Interviewer: The target is Cmr5, a CRISPR type III-B/RAMP module-associated protein from a Bacillota bacterium: MAHNTIKRSADQKRAEFCLNRINEYANRDSAWQDNYVSYVKSLPATILICGLGQAMASLLAKPGRDEGKPHGQLYRDIKLWLCGDEGIFPGQGNLMTALTASDMGTYLQAQAESLSLLIWLKKFATAFLGKAGGKVE

The starting binder is a nanobody, numbered sequentially along its chain: QVQLVESGGGLVQAGGSLRLSCVVSGSTESPRISGWYRQAPGKQRELVAAINKRGRTFYVDSVKGRFTISKDNAKKTVYLQMNSLKPEDTADYFCNLFFHRSGPMQVWGQGTQVTVSS

Folding the sequences together gives this model.
Amino acid sequence: MAHNTIKRSADQKRAEFCLNRINEYANRDSAWQDNYVSYVKSLPATILICGLGQAMASLLAKPGRDEGKPHGQLYRDIKLWLCGDEGIFPGQGNLMTALTASDMGTYLQAQAESLSLLIWLKKFATAFLGKAGGKVE
Amino acid sequence: QVQLVESGGGLVQAGGSLRLSCVVSGSTESPRISGWYRQAPGKQRELVAAINKRGRTFYVDSVKGRFTISKDNAKKTVYLQMNSLKPEDTADYFCNLFFHRSGPMQVWGQGTQVTVSS
Repeated sequence: MAHNTIKRSADQKRAEFCLNRINEYANRDSAWQDNYVSYVKSLPATILICGLGQAMASLLAKPGRDEGKPHGQLYRDIKLWLCGDEGIFPGQGNLMTALTASDMGTYLQAQAESLSLLIWLKKFATAFLGKAGGKVE
Repeated sequence: QVQLVESGGGLVQAGGSLRLSCVVSGSTESPRISGWYRQAPGKQRELVAAINKRGRTFYVDSVKGRFTISKDNAKKTVYLQMNSLKPEDTADYFCNLFFHRSGPMQVWGQGTQVTVSS
């Protein structure tokens, strides 16, 4: 069953997950949405420059991460995906612990997976949240 | 409680057009995001297009410029206008609606078949 999945299947699951997350945020105030879009747009480059661990730690370092602020929610979105039942760290309760305990191969898998997810998350965030309008490229 | 009925599918030659409709019943509120998905034989379901309450749209690259998603809130209907159809567009097409934020009210219809002959 798991190995009858094809590359397209995994990418469609990413798209569905991201659309569900973005749908949840559409009722947040416009400032919240604008900030979330800003974080989503910058996160891939931060991951490429600093690595996944540093990028996630930077989101956690900002004030109010546990109070539903956009950077904290973005951290949790990545955590939900990576630590979900079909993720790189299935069932892990703390993403940072999982990242720091992982070997290099698993860490790089998590990084690649996060970047793949962010392609869709960015597309939907720019299409549906905040003042950003128009078509997604 | 909430029901979706897709219609408008059929057999069409390549280059032709079809307009799919998804009629919503059993809900007093408009969906926050409405989407069209498709599933070809032997493949996983994939997103095709989506539209939110404000009319902002998203399209996957393979249909961009050919398909148009729209809605009519008075008729509680979501449309997919499909132009310049190709054989690779052959699939069952499903609409999917997201309602109120506080519940994962993701509702699917039974689908409508689109077959594009070469």

Where do they meet?

Designer: Mostly on target helices: a largely polar stretch including Q12, E16, L19, N20 and N23, and an aromatic patch of W120, F124 and F128. The binder's I33 and F98 sit on the first, and its A50, N52 and F58 on the second. Structures and outcomes here all come from computation, with no assay behind them. Each step is compared with the parent, the best design so far.

Interviewer: Suppose the binder carries R32N in CDR1. Does it become a poorer binder?

Designer: No, a better one by prediction, and it becomes the parent. Arginine lies against the target's N23 and N27, hydrogen-bonding to the N23 backbone. Asparagine bonds to N23 itself, and the backbone of binder F99 gains a bond there too. A short amide may suit this polar spot.

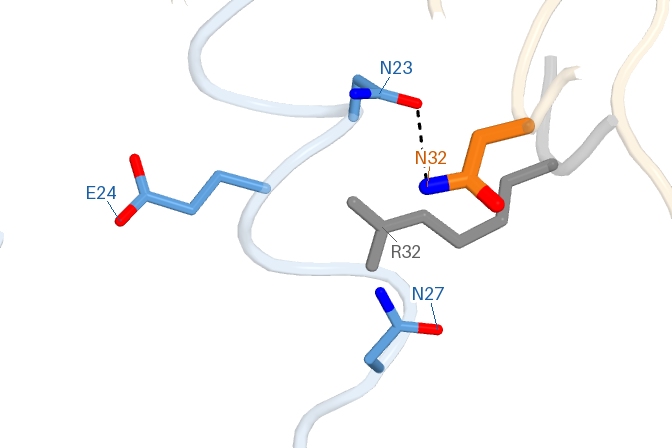
R32N near target N23, E24 and N27, with the old side chain gray, the new one orange and target residues blue. Dashes in these pictures mark polar contacts in a single prediction; a bond that most other predictions lack is treated as absent in the text.

Interviewer: Which direction does binding move with N52Q in CDR2 and P104M in CDR3?

Designer: Downward in the model, so the parent stays. Q52 keeps its contact with target F128 and adds a bond to that backbone, while position 104 still only grazes target N20. But the binder shifts, and its Q44 leaves target K7 and R8. Either swap could be responsible.

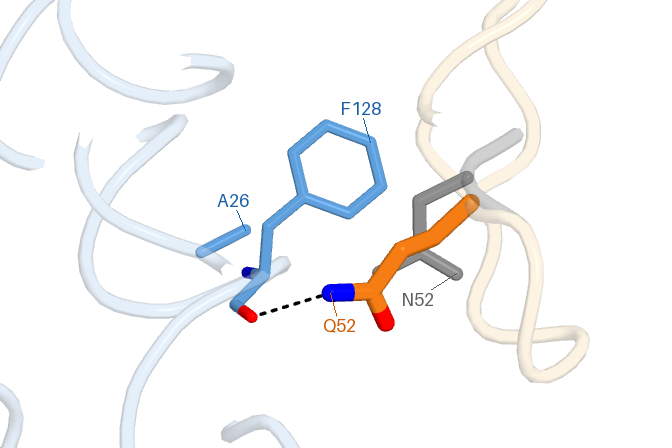
N52Q beside target A26 and F128.

Interviewer: Is binding worse or better with F99L, H100R, P104G and M105A, all in CDR3?

Designer: Better, as predicted, and all four are carried forward. The contacts don't explain it. Binder positions 99 and 100 lose their hydrogen bonds to target N23 and N27, and N32 lets go of N23. G104 only skims the target, and position 105 has no lasting contact either way.

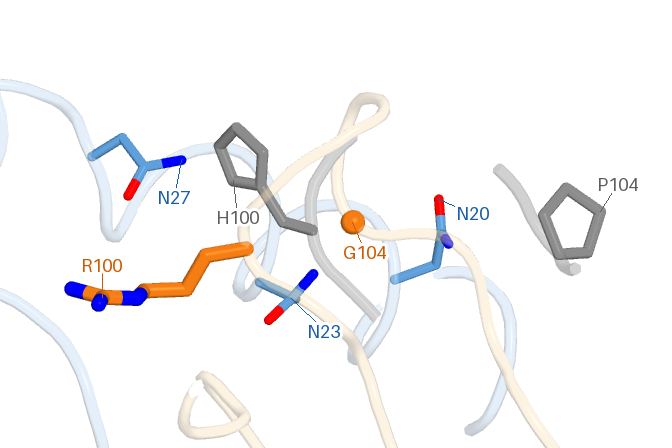
H100R and P104G with target N20, N23 and N27.

Interviewer: I'm curious whether R56L in CDR2, with L99M, holds the target more firmly than the parent does.

Designer: No, less firmly in the prediction, so both are dropped. Binder R56 hydrogen-bonds to the backbone of target A132; leucine rests on F128 and A132 but cannot make that bond. M99 loses a faint touch on target N23, and binder R45 nears the like-charged target R8. Any of these might contribute.

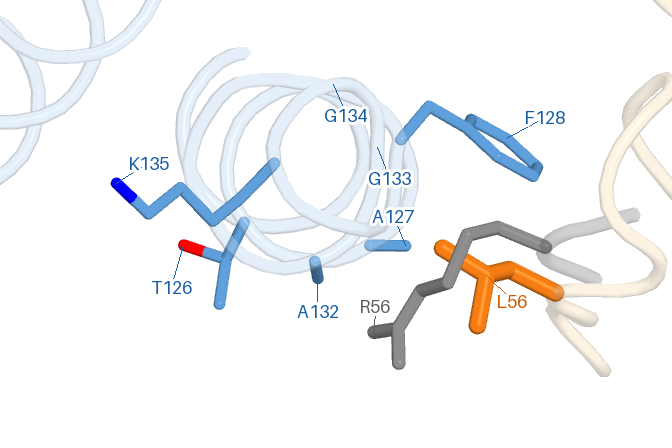
R56L near target F128, A132 and G133.

Interviewer: Does the binder do better with F58Y in CDR2 and G104M?

Designer: No, it is predicted to do worse, and the parent stands. Tyrosine keeps target K123, F124 and F128 and picks up A127, but loses W120. Its hydroxyl may fit poorly there, though M104, which only brushes target N20, could share the blame.

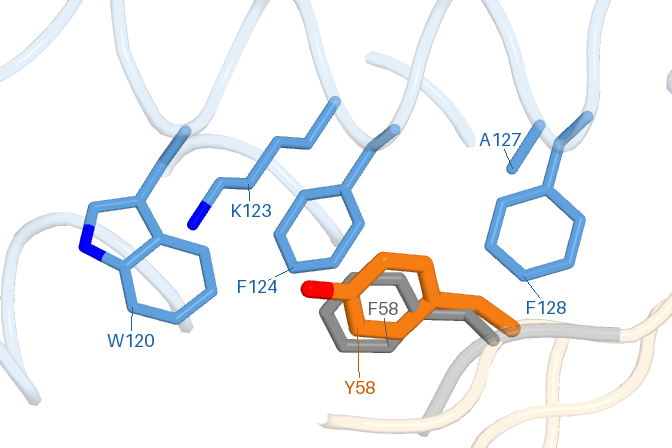
F58Y against target W120, K123, F124, A127 and F128.

Interviewer: Suppose F98A is present in CDR3. Is this a poorer binder?

Designer: Yes, a far poorer one in the model, so F98 stays. Its ring covers target L19, N20 and N23, whereas alanine reaches only N23. Losing that broad packing surface probably outweighs the contacts gained elsewhere.

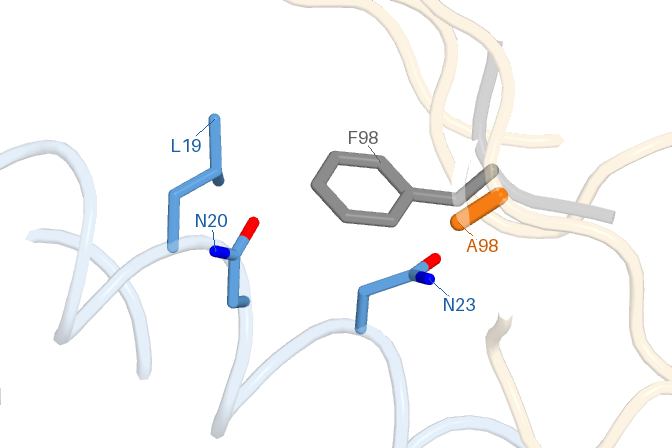
F98A facing target L19, N20 and N23.

Interviewer: Which way does binding move with I33Y in CDR1?

Designer: Sharply downward, by prediction, and the swap is discarded. Isoleucine sits on target L19 and N23. Tyrosine reaches I22 and F128 as well, but the binder changes position, suggesting that the ring doesn't fit where isoleucine does.

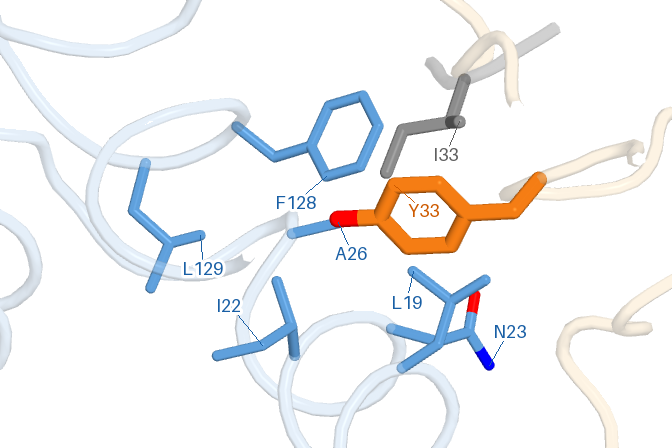
I33Y among target L19, I22, N23 and F128.

Interviewer: Is binding worse or better with F98Y and L99G?

Designer: Neither; predicted binding is about unchanged, and the parent remains. Y98 covers target L19, N20 and N23 just as phenylalanine does, while G99 trades a light touch on N23 for a backbone hydrogen bond. An aromatic ring seems to be what position 98 needs.

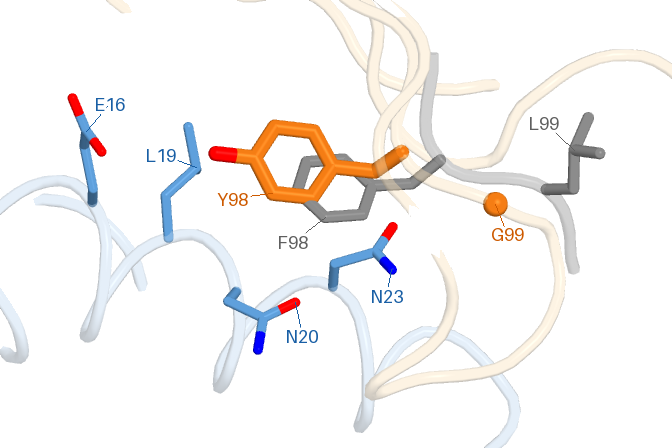
F98Y and L99G near target E16, L19, N20 and N23.

Interviewer: Do P31I and S34V, both in CDR1, leave the target more firmly bound?

Designer: Yes, far more firmly in the model, and this is the new parent. Neither position contacts the target consistently, before or after. Between them, however, binder N32 now bonds to both the backbone and side chain of target N23, and binder I33 reaches target I22. The pair may reshape the loop to present those neighbours better; their shares can't be separated.

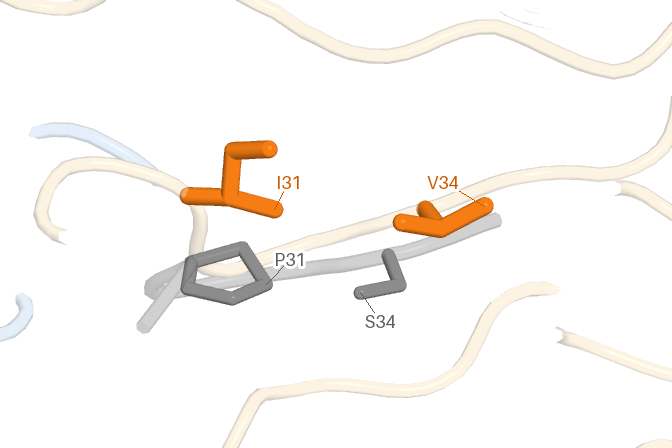
P31I and S34V, with no target residue close enough to draw.

Interviewer: Does the binder do better with A50R and F58H in CDR2?

Designer: No, it is predicted to do far worse, so neither is kept. In the parent, A50 touches target F128 and F58 spans the aromatic patch. The variant has no reliable placement, so its contacts can't be read. A bulky charge and a more polar ring plausibly suit that greasy surface badly.

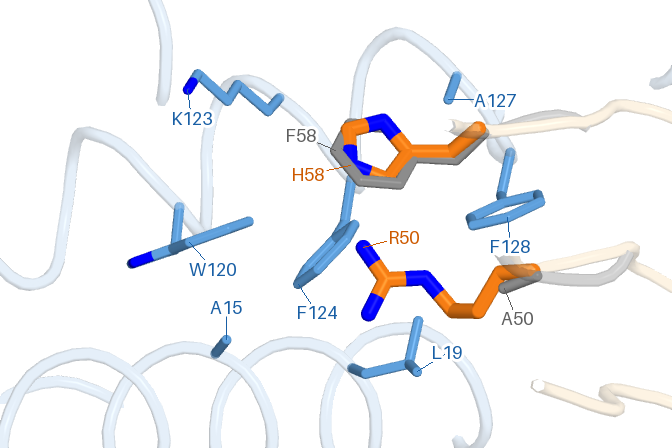
A50R and F58H, laid onto the parent's pose, near target L19, W120, F124 and F128.

Interviewer: Suppose we have Q106S in CDR3. Does binding suffer?

Designer: No, it is expected to be about as good, and the parent stays. Glutamine hydrogen-bonds to target E16, while the shorter serine makes no persistent contact. That bond appears dispensable.

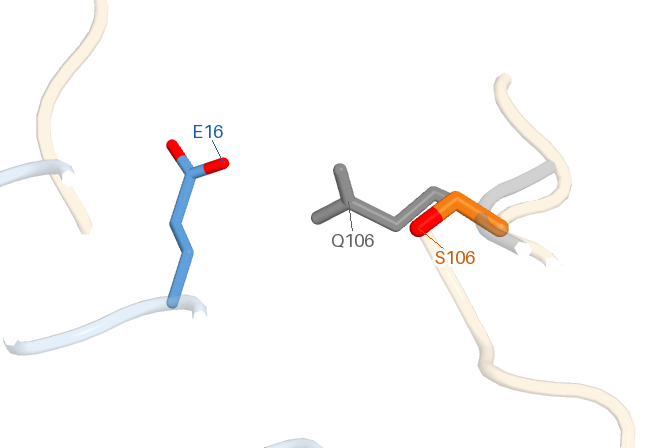
Q106S near target E16.

Interviewer: Which direction does binding move with I33V and R100G?

Designer: Steeply downward in the prediction; both are dropped. V33 keeps target L19 and the backbone bond to N23 but loses I22 and F128. G100 gives up a salt bridge with target E24, and binder N32 loses its bonds to N23. Valine may be too short, though this step can't isolate it.

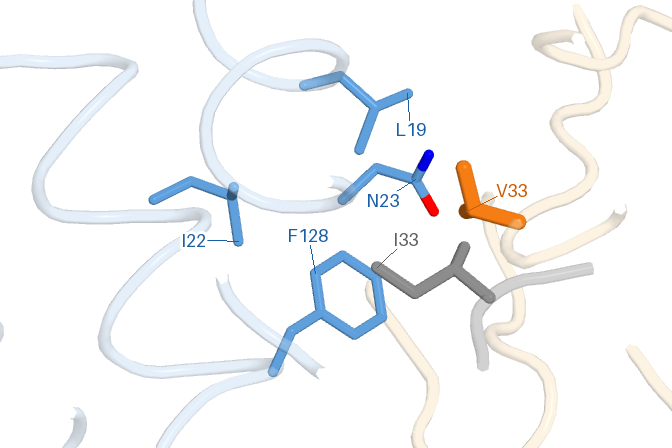
I33V with target L19, I22, N23 and F128.

Interviewer: Is binding worse or better with I33M alone?

Designer: Far worse, as modelled, so isoleucine stays. Methionine retains target L19, N23 and F128, but loses I22 and the backbone bond to N23. Binder N32 again loses its bonds to N23. Being hydrophobic apparently isn't enough: isoleucine's particular size and branching may seat this whole part of the loop.

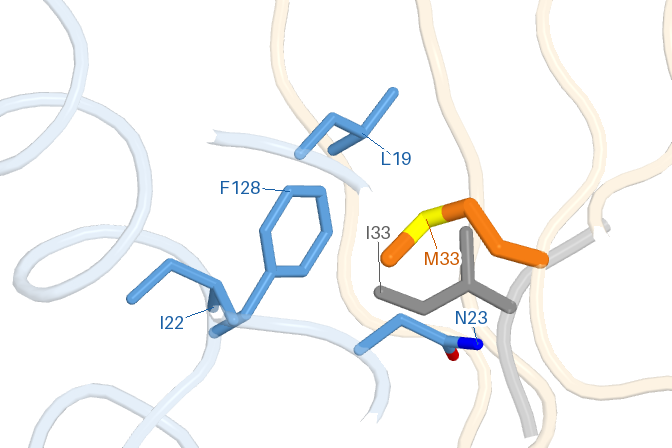
I33M with target L19, I22, N23 and F128.

Interviewer: What about I51V, R54Y and R56T in CDR2, together with F98N? Is the target held more firmly?

Designer: No, less firmly by prediction, and none is carried forward. V51 loses a slight contact with target F128, Y54 reaches G134, and T56 lacks arginine's bond to the G130 backbone. N98 bonds to target N20 but leaves L19. The binder shifts, breaking the bonds from its N32 to target N23 and its L47 to target Q12. Losing the ring at 98 is a plausible cause, but one of several.

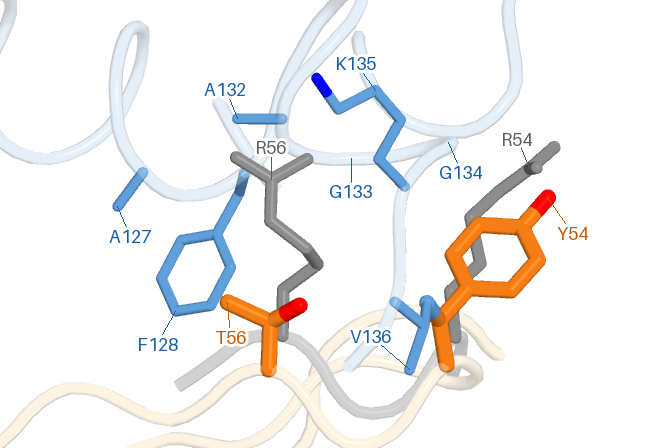
R54Y and R56T near target F128, G133 and G134.

Interviewer: Does the binder do better with R100Q?

Designer: No, about the same in the model, so the parent stands. The salt bridge with target E24 gives way to a hydrogen bond with the N23 backbone. The charge seems optional, at least with a polar replacement.

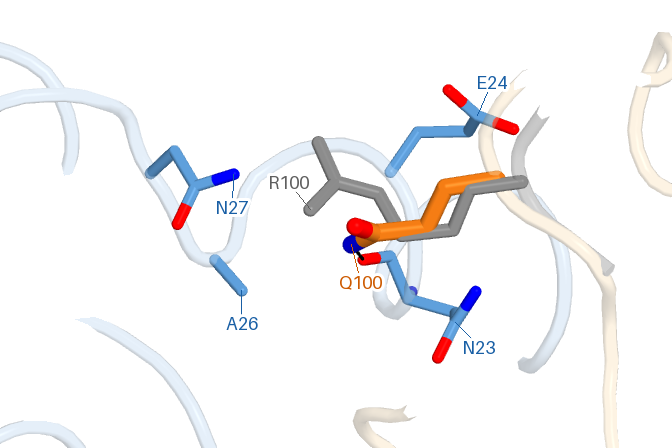
R100Q near target N23, E24, A26 and N27.

Interviewer: Suppose A50L and F58I are present. Is this a poorer binder?

Designer: Yes, predicted to be much poorer, and both are set aside. L50 extends from target F128 to L19 and F124, while I58 loses W120. Binder I33 comes off target I22, and N32 loses its bond to the N23 backbone. Leucine may crowd the interface, or the ring at 58 may be missed.

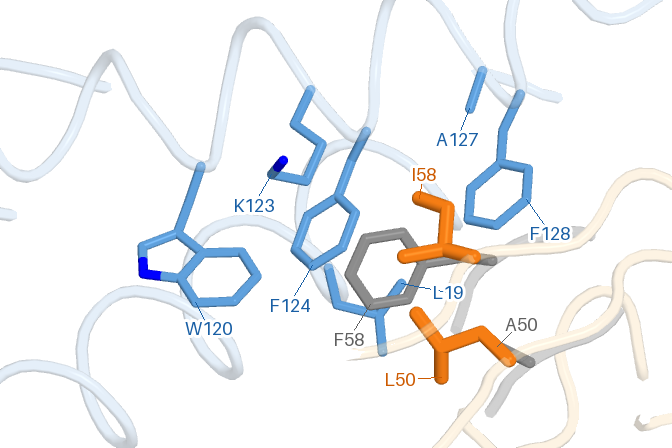
A50L and F58I against target L19, W120, F124 and F128.

Interviewer: Which way does binding move with T57I in CDR2?

Designer: Nowhere; the prediction stays about flat, and the parent is kept. Both side chains merely graze target A127 and F128, with isoleucine also brushing K135. The position seems too peripheral for this swap to matter.

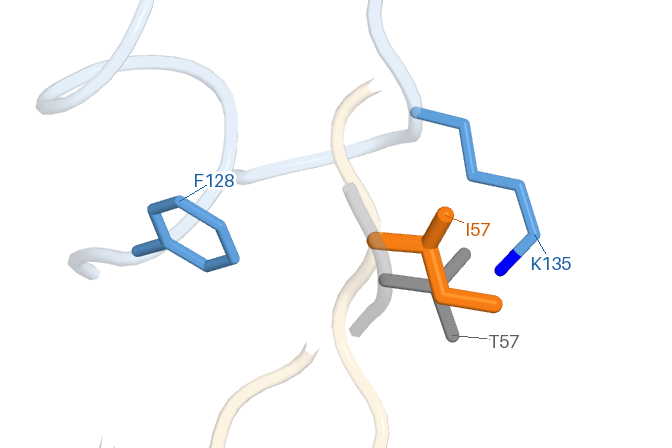
T57I near target F128 and K135.

Interviewer: Which design comes out best overall?

Designer: The one with P31I, R32N, S34V, F99L, H100R, P104G and M105A. It is predicted to bind far better than the start, with a confidently modelled interface. Its sequence is: QVQLVESGGGLVQAGGSLRLSCVVSGSTESINIVGWYRQAPGKQRELVAAINKRGRTFYVDSVKGRFTISKDNAKKTVYLQMNSLKPEDTADYFCNLFLRRSGGAQVWGQGTQVTVSS

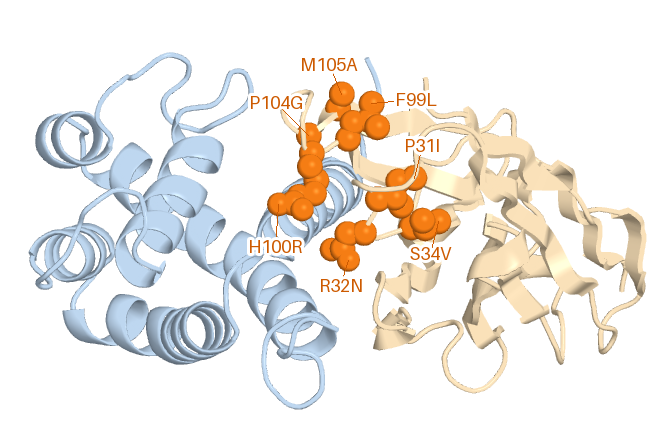
The final complex, with the target pale blue, the binder pale orange and side chains that differ from the start as orange spheres.

Interviewer: What does this target want from a binder?

Designer: The predictions favor snug packing around target L19, I22 and F128, with hydrogen bonds to N23. On the binder, that means asparagine at 32 and isoleucine at 33, flanked by I31 and V34, which seem to help indirectly. Position 98 favors an aromatic ring, with tyrosine tolerated alongside L99G.

Against the aromatic patch, they favor a small residue at 50, phenylalanine at 58 and arginine at 56 to bond to the nearby loop, though those positions change only alongside other swaps. The framework adds a salt bridge from binder R45 to target E16 and a backbone bond from binder L47 to target Q12, neither tested by a swap.

Binder positions 57, 100 and 106 look more forgiving. What the predictions discourage is replacing I33, removing the ring at 98, enlarging 50 while changing 58, and gaining contacts at the price of shifting the whole binder.